Mutating a nanobody against thiamin pyrophosphokinase

The target is a bacterial thiamin pyrophosphokinase, possibly just one domain of it: MPKGQHTVEKDKSYPYISFIPMTDDVELSLAGFKYNLARQMLNIGSTLTISNEIESLQAKVTVHDGLILQIRSTDLN

The starting nanobody, numbered sequentially along its chain, is: EVQLVESGGGLVRAGGSLRLSCAASLRTSNFRIILMGWFRQDPGKEREFVAAITIEGGTPSYPDSVKGRFTISKDNARNAVYLQMNNLKPEDTAVYYCAVVLLNLRTRPLKYYWGQGTQVTVSS

Every structure and every effect on binding described here comes from computer prediction, not measurement.

The first round makes Gly57Arg in the nanobody's CDR2, and this variant is predicted to associate with the target far more readily than the starting design. Glycine has no steady contact, whereas arginine lies against the target's Tyr14. Next door, the binder's Glu56 trades its hydrogen bond to Tyr14 for bonds to the target's Thr74. A long side chain covering the tyrosine ring probably explains the gain. The variant becomes the running best.

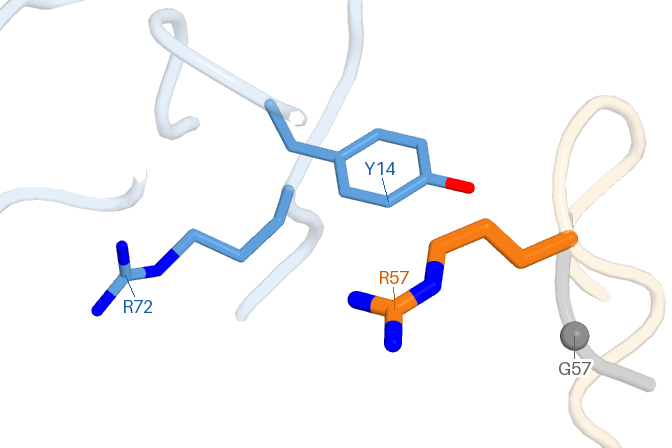
Gly57Arg beside Tyr14 and Arg72, with the old residue in gray, the new side chain in orange and the target's residues in blue. Dashes in these pictures mark polar contacts in a single prediction; the discussion ignores those that don't recur across predictions.

Round two combines Thr54Ser and Arg57Tyr in CDR2 with Pro109Ile and Leu110Val in CDR3. One would expect this variant to bind far more weakly than the running best. Leu110 rests on the target's Ile20, Thr49 and Ile50 and forms a backbone hydrogen bond with Thr49, while the shorter valine keeps only Ile50. Tyr57 adds contacts with the target's Ser73 and Thr74, but the whole pose shifts. No single mutation can be blamed, and all are dropped.

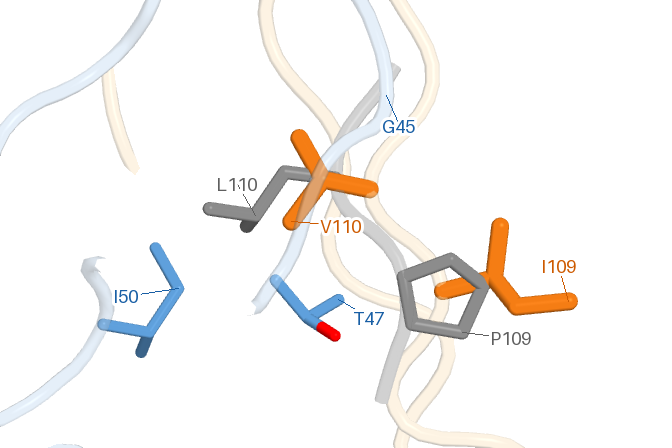
Leu110Val and Pro109Ile near the target's Gly45, Thr47 and Ile50, with the old binder laid onto the new pose.

Next comes Leu103Phe in CDR3, and the predicted hold on the target is much looser. Leucine sits against the target's Ser51 and Asp75. Phenylalanine meets Ile50 and Leu76 instead, the pose moves, and the binder's framework Phe39 loses the target's Ile44. The rigid ring seems hard to accommodate, so leucine stays.

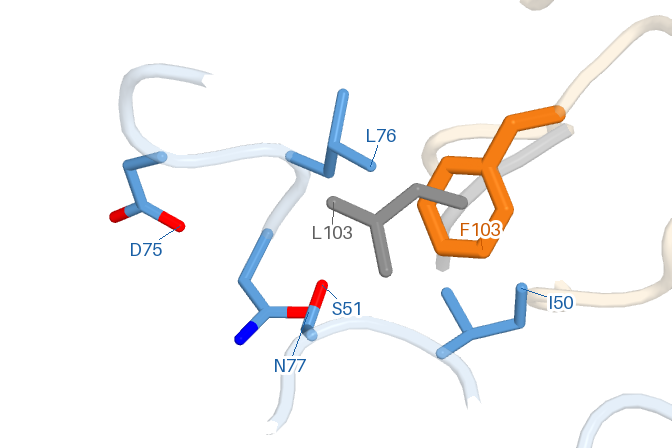
Leu103Phe among the target's Ile50, Ser51, Asp75, Leu76 and Asn77.

Round four reverses a CDR3 charge with Arg108Glu, and the computed verdict is a badly impaired binder. Arginine forms a salt bridge with the target's Glu53 and hydrogen bonds with its Tyr35 and Ser51. Glutamate loses them all, only grazing the target's Thr47 in a shifted pose. It is shorter and would be repelled by Glu53, either of which could matter. Arginine is retained.

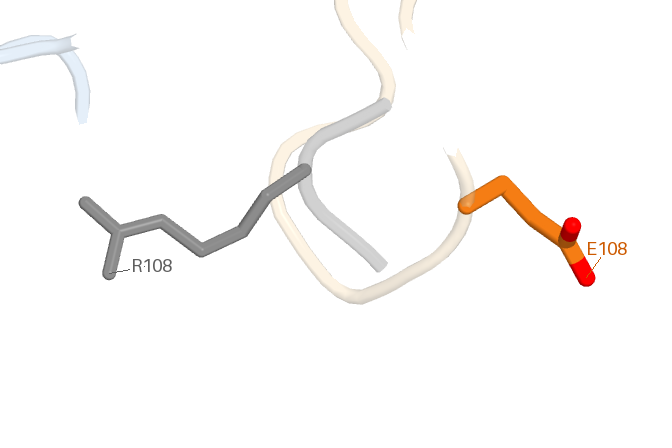
Arg108Glu, with the old binder laid onto the new pose and no target residue close enough to draw.

With Leu105Arg, also in CDR3, the binder appears in the prediction to bind less tightly. Leucine only brushes the target's Asp75 and Leu76, and arginine does the same while also skimming Asn77. No salt bridge forms with the aspartate. The contacts offer little explanation for the decline, and the running best stands.

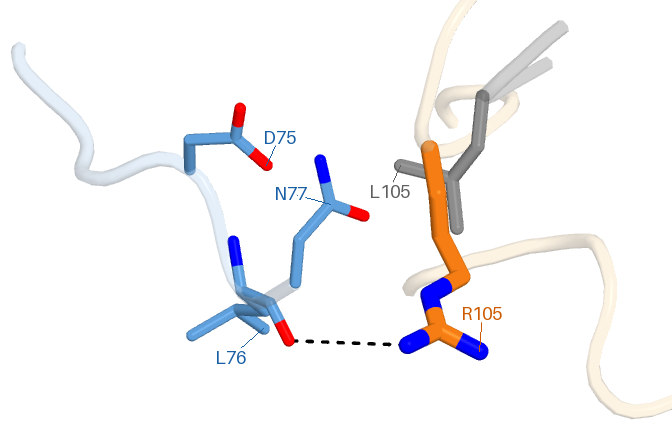
Leu105Arg near the target's Asp75, Leu76 and Asn77.

The Ile33Gln variant, mutated in CDR1, is predicted to associate far less readily than the running best. Neither side chain has a steady contact with the target, but the binder's nearby Leu35 slips off the target's Leu69 and Ile71 and onto Ile20. The isoleucine may support the loop's shape in a way that polar glutamine cannot. It stays.

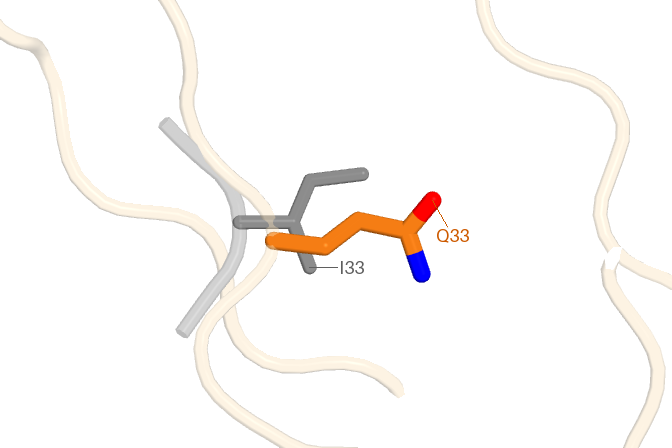
Ile33Gln, with no target residue near enough to be drawn.

Round seven pairs Leu103Phe with Leu110Phe, and one would expect much weaker binding than from the running best. Phe103 now has no steady partner. Phe110 keeps the target's Ile50 but gives up Ile20 and the backbone bond to Thr49. Since Leu103Phe already fares poorly alone, the effect of the second ring is uncertain. Neither is kept.

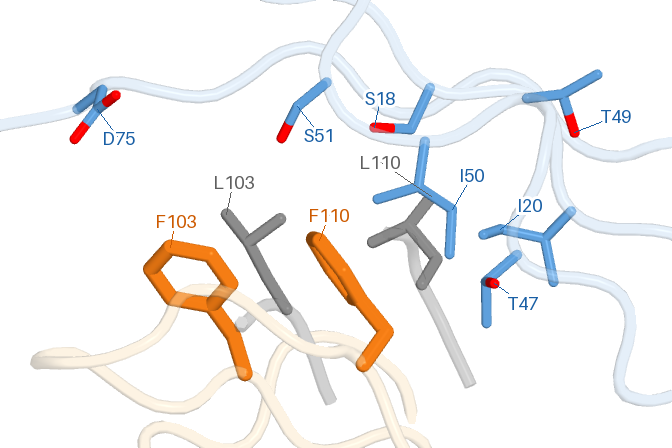
Leu110Phe and Leu103Phe with the target's Ile20, Thr49, Ile50, Ser51 and Asp75.

The next mutation is Leu110Glu alone, which loosens the modelled hold considerably. Glutamate touches the target's Ile50 and hydrogen bonds to Ser51, but its contacts with Ile20 and Thr49 are gone, and the binder's Arg108 loses its backbone pairing with Ser51. A charged group seems a poor substitute for leucine between two isoleucines, even when it finds a polar partner. Leucine remains.

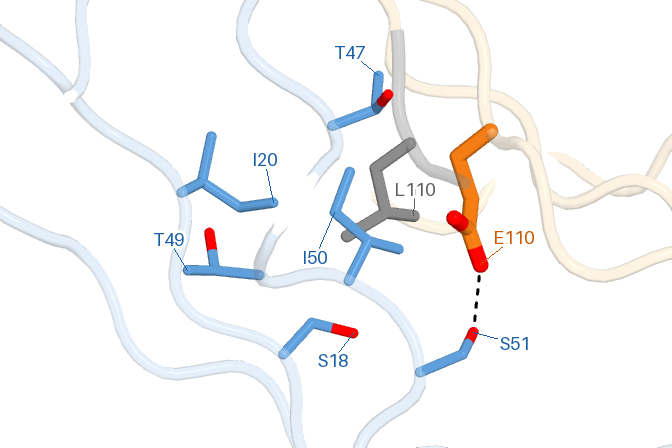
Leu110Glu near the target's Ile20, Thr49, Ile50 and Ser51.

Round nine brings Arg32Lys in CDR1 together with Leu103Met, Leu105Arg and Tyr112Trp in CDR3. The predicted result is an improved binder. Lys32 hydrogen bonds to the target's Thr74, where arginine engaged Asp75. Flexible Met103 keeps the target's Ser51 and reaches Tyr16, and Arg105 settles against its Leu76. Trp112 gives up tyrosine's hydrogen bond to the backbone of the target's Pro21, but its broader ring covers Gly45 as well as Ile20 and Ile44.

All four enter the running best, though the credit cannot be divided. Leu105Arg is unfavorable alone, so it may depend on its new neighbors or simply be carried by them.

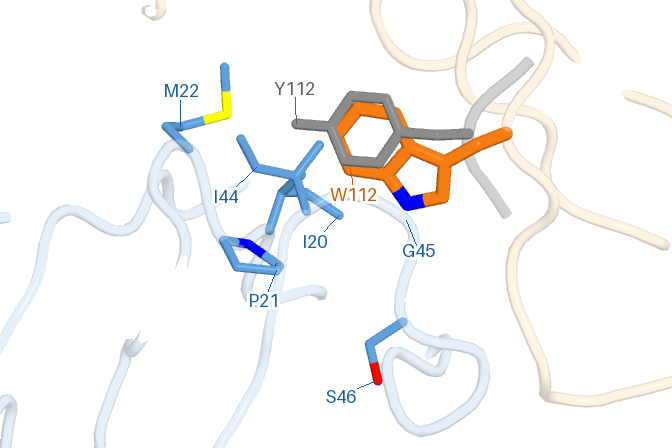
Tyr112Trp with the target's Ile20, Pro21, Ile44 and Gly45.

With Thr54Val and Ser61Trp in CDR2, plus Arg108Thr and Pro109Ile in CDR3, the binder appears to bind much less tightly in the model. Val54 keeps the target's Ile71, Trp61 rests on its Leu69, and position 109 remains peripheral. Thr108 preserves the backbone pairing with the target's Ser51 but cannot reach Tyr35, Ile50 or Glu53. That lost reach is a plausible cause, though it is not isolated. The set is discarded.

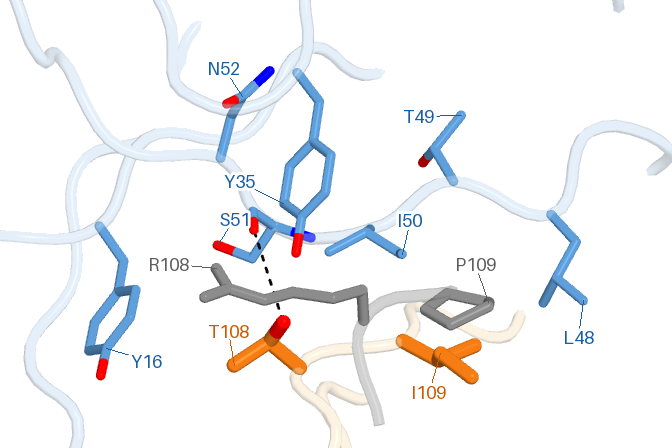
Arg108Thr and Pro109Ile near the target's Tyr35, Thr49, Ile50 and Ser51.

The variant carrying Thr54Asn and Arg57Phe is predicted to associate more readily than the running best. Asn54 touches the target's Ile71, as threonine does. Phe57 stays on the target's Tyr14, giving up arginine's salt bridge with Asp11 but also removing a positive charge near Arg72. The binder's Glu56 regains its hydrogen bond to Tyr14. Pairing two aromatic rings without that repulsion may help, though Asn54 could contribute too. Both mutations join the running best.

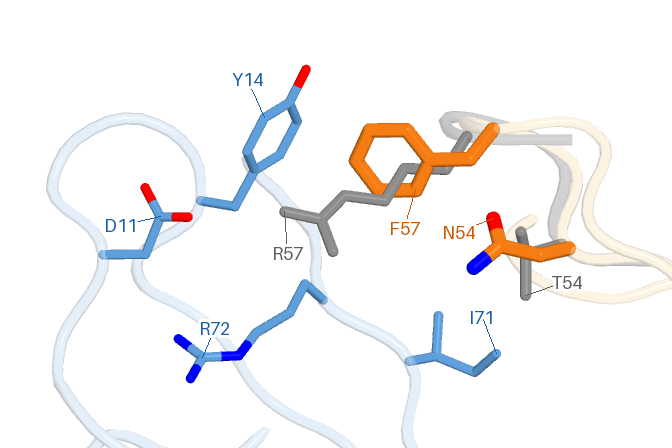
Arg57Phe and Thr54Asn with the target's Asp11, Tyr14, Ile71 and Arg72.

Round twelve makes Lys32Arg, Met103Leu, Arg108His and Leu110His, and weaker binding is expected. Arg32 keeps the bond to the backbone of the target's Thr74, but Leu103 makes only glancing contacts. His108 has no steady partner, where arginine lies along the target's Tyr16, Tyr35 and Ile50 and bonds to Ser51. His110 retains Ile50 but loses the backbone bond to the target's Thr49. CDR3's loosened attachment may explain the outcome, and nothing is carried forward.

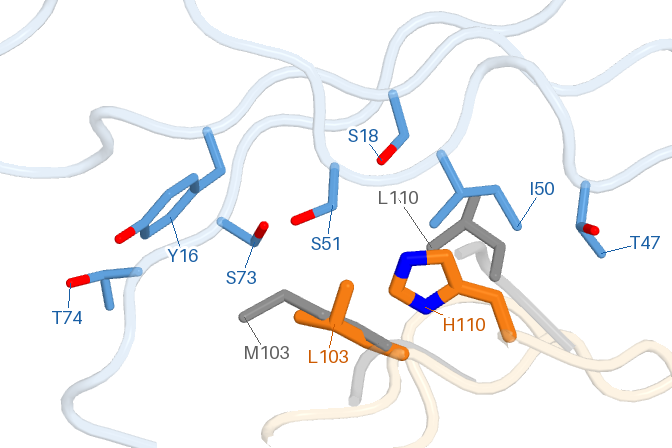
Leu110His and Met103Leu near the target's Tyr16, Thr47, Ile50 and Ser51.

Val101Tyr, at the start of CDR3, makes the predicted hold far looser. Both residues touch the target's Ile20, so the larger ring gains no new partner. Meanwhile the binder's Leu35 loses the target's Ile20 and Met22, and its Lys32 loses Thr74. Tyrosine probably crowds its neighbors off the surface. Valine stays.

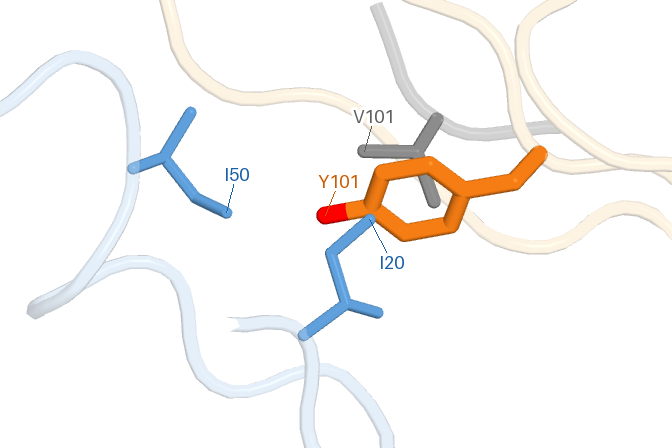
Val101Tyr beside the target's Ile20 and Ile50.

For Ile34Trp in CDR1, the computed verdict is a severely impaired binder. Isoleucine touches only the target's Ile71, while tryptophan also spreads over Ser18, Ile20, Ile50 and Leu76. Yet the binder's Leu35 and Lys32 lose the same contacts as in the previous round. A bulky residue can apparently collect contacts of its own while spoiling the surrounding fit. The mutation is dropped.

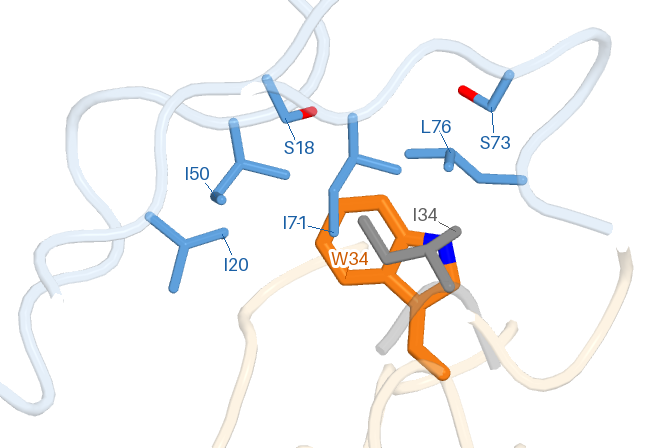
Ile34Trp among the target's Ser18, Ile20, Ile50, Ile71 and Leu76.

With Ile34Leu, Leu35Met, Arg108Lys and Leu110Phe, the modelled binder appears to bind far less tightly. The CDR1 substitutions keep their hydrophobic partners, and Met35 adds the target's Ile71. In CDR3, however, Lys108 has no steady contact and Phe110 merely grazes the target's Thr47, so the backbone bonds to Thr49 and Ser51 vanish. In this combination at least, a positive charge at 108 is not enough. The running best is unchanged.

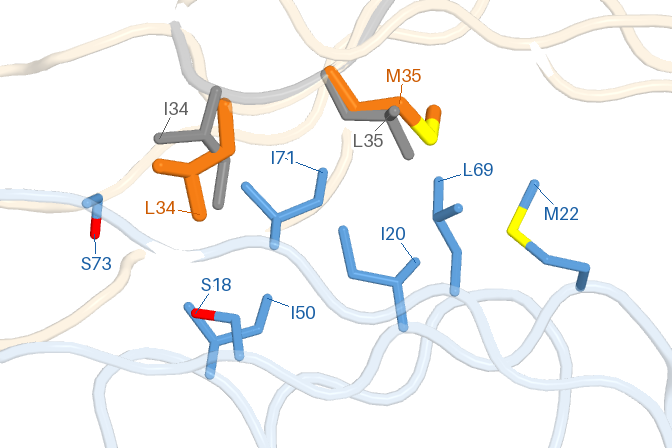
Leu35Met and Ile34Leu near the target's Ile20, Met22, Leu69 and Ile71.

The variant combining Ile34Phe, Leu35Tyr, Ser61His and Met103Asn is predicted to associate much less readily than the running best. Phe34 adds the target's Ser73, but Tyr35 leaves its Ile20 and Met22, and His61 loses Leu69. Asn103 abandons the target's Tyr16, Ser51 and Asp75, and the pose shifts. Adjacent rings may overfill the CDR1 site, although the other mutations could matter as much. None is kept.

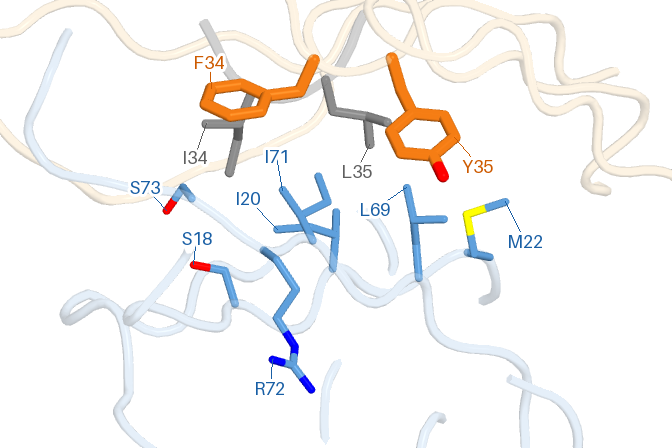
Leu35Tyr and Ile34Phe with the target's Ile20, Met22, Leu69, Ile71 and Ser73.

Round seventeen makes Leu35Pro, which one would expect to bind far more weakly than the running best. Leucine spans the target's Ile20, Met22 and Leu69, whereas proline reaches only Ile20. The binder's Glu56 also comes away from the target's Tyr14. Proline likely underfills this hydrophobic patch and may distort the backbone as well, so leucine is retained.

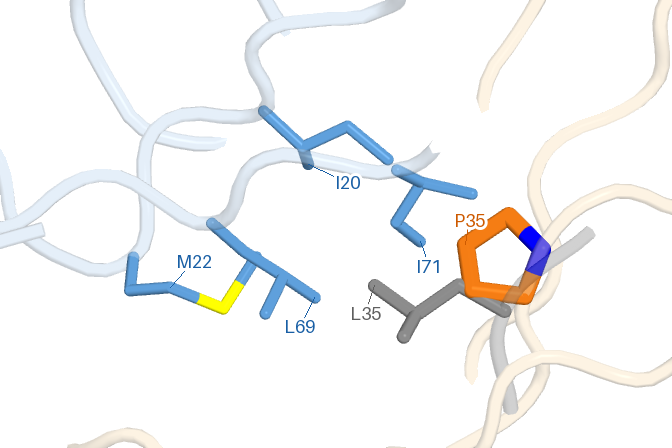
Leu35Pro beside the target's Ile20, Met22, Leu69 and Ile71.

Phe57Tyr adds a hydroxyl to the CDR2 ring, and the predicted hold is looser. Both rings lie against the target's Tyr14, and no other contact changes. The hydroxyl might shed water without gaining a hydrogen bond, but the contacts themselves do not explain the difference. Phenylalanine stays.

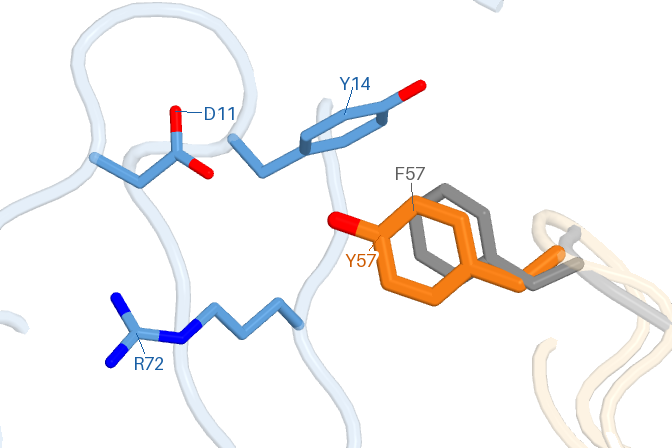
Phe57Tyr near the target's Asp11, Tyr14 and Arg72.

The best design overall is the one from round eleven, carrying Arg32Lys, Thr54Asn, Gly57Phe, Leu103Met, Leu105Arg and Tyr112Trp. It is predicted to bind far better than the starting nanobody, and its interface is modelled with confidence.

Its sequence is: EVQLVESGGGLVRAGGSLRLSCAASLRTSNFKIILMGWFRQDPGKEREFVAAINIEFGTPSYPDSVKGRFTISKDNARNAVYLQMNNLKPEDTAVYYCAVVLMNRRTRPLKWYWGQGTQVTVSS

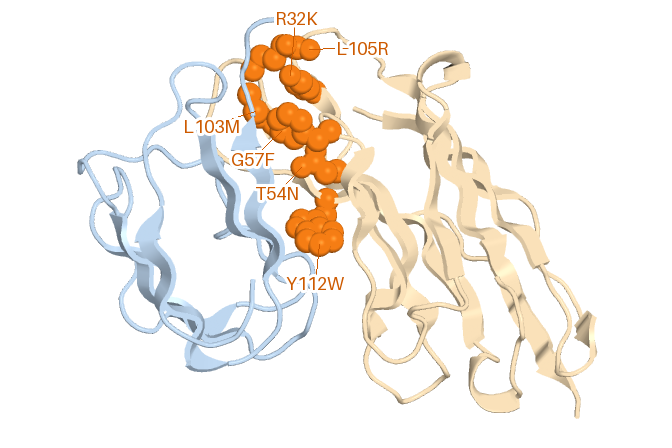
The final complex, with the target in pale blue, the binder in pale orange and side chains that differ from the start as orange spheres.

The predictions favor a binder that covers the target's hydrophobic surface at Ile20, Met22, Leu69 and Ile71 with modest aliphatic side chains, here Ile34, Leu35 and Val101. Aromatics fit around that patch, with the binder's Phe39, Phe49, Trp112 and Trp114 together covering the target's Met22, Ile44 and Leu67. The target's Tyr14 favors a substantial side chain at binder position 57, with phenylalanine preferred to tyrosine and Glu56 supplying a hydrogen bond.

In CDR3, the predictions favor Arg108 and Leu110, which pair their backbones with the target's Ser51 and Thr49 and lay their side chains against Ile50. Every variant replacing either one fares worse. Lys32, Met103 and Arg105 meet the target's Thr74 and Asp75, though they are supported only as part of a group.

The changes to avoid, by these predictions, are bulky rings at binder positions 34, 101 and 103, negative charges at 108 and 110, proline at 35, and glutamine in place of Ile33, which seems to matter without steadily touching the target.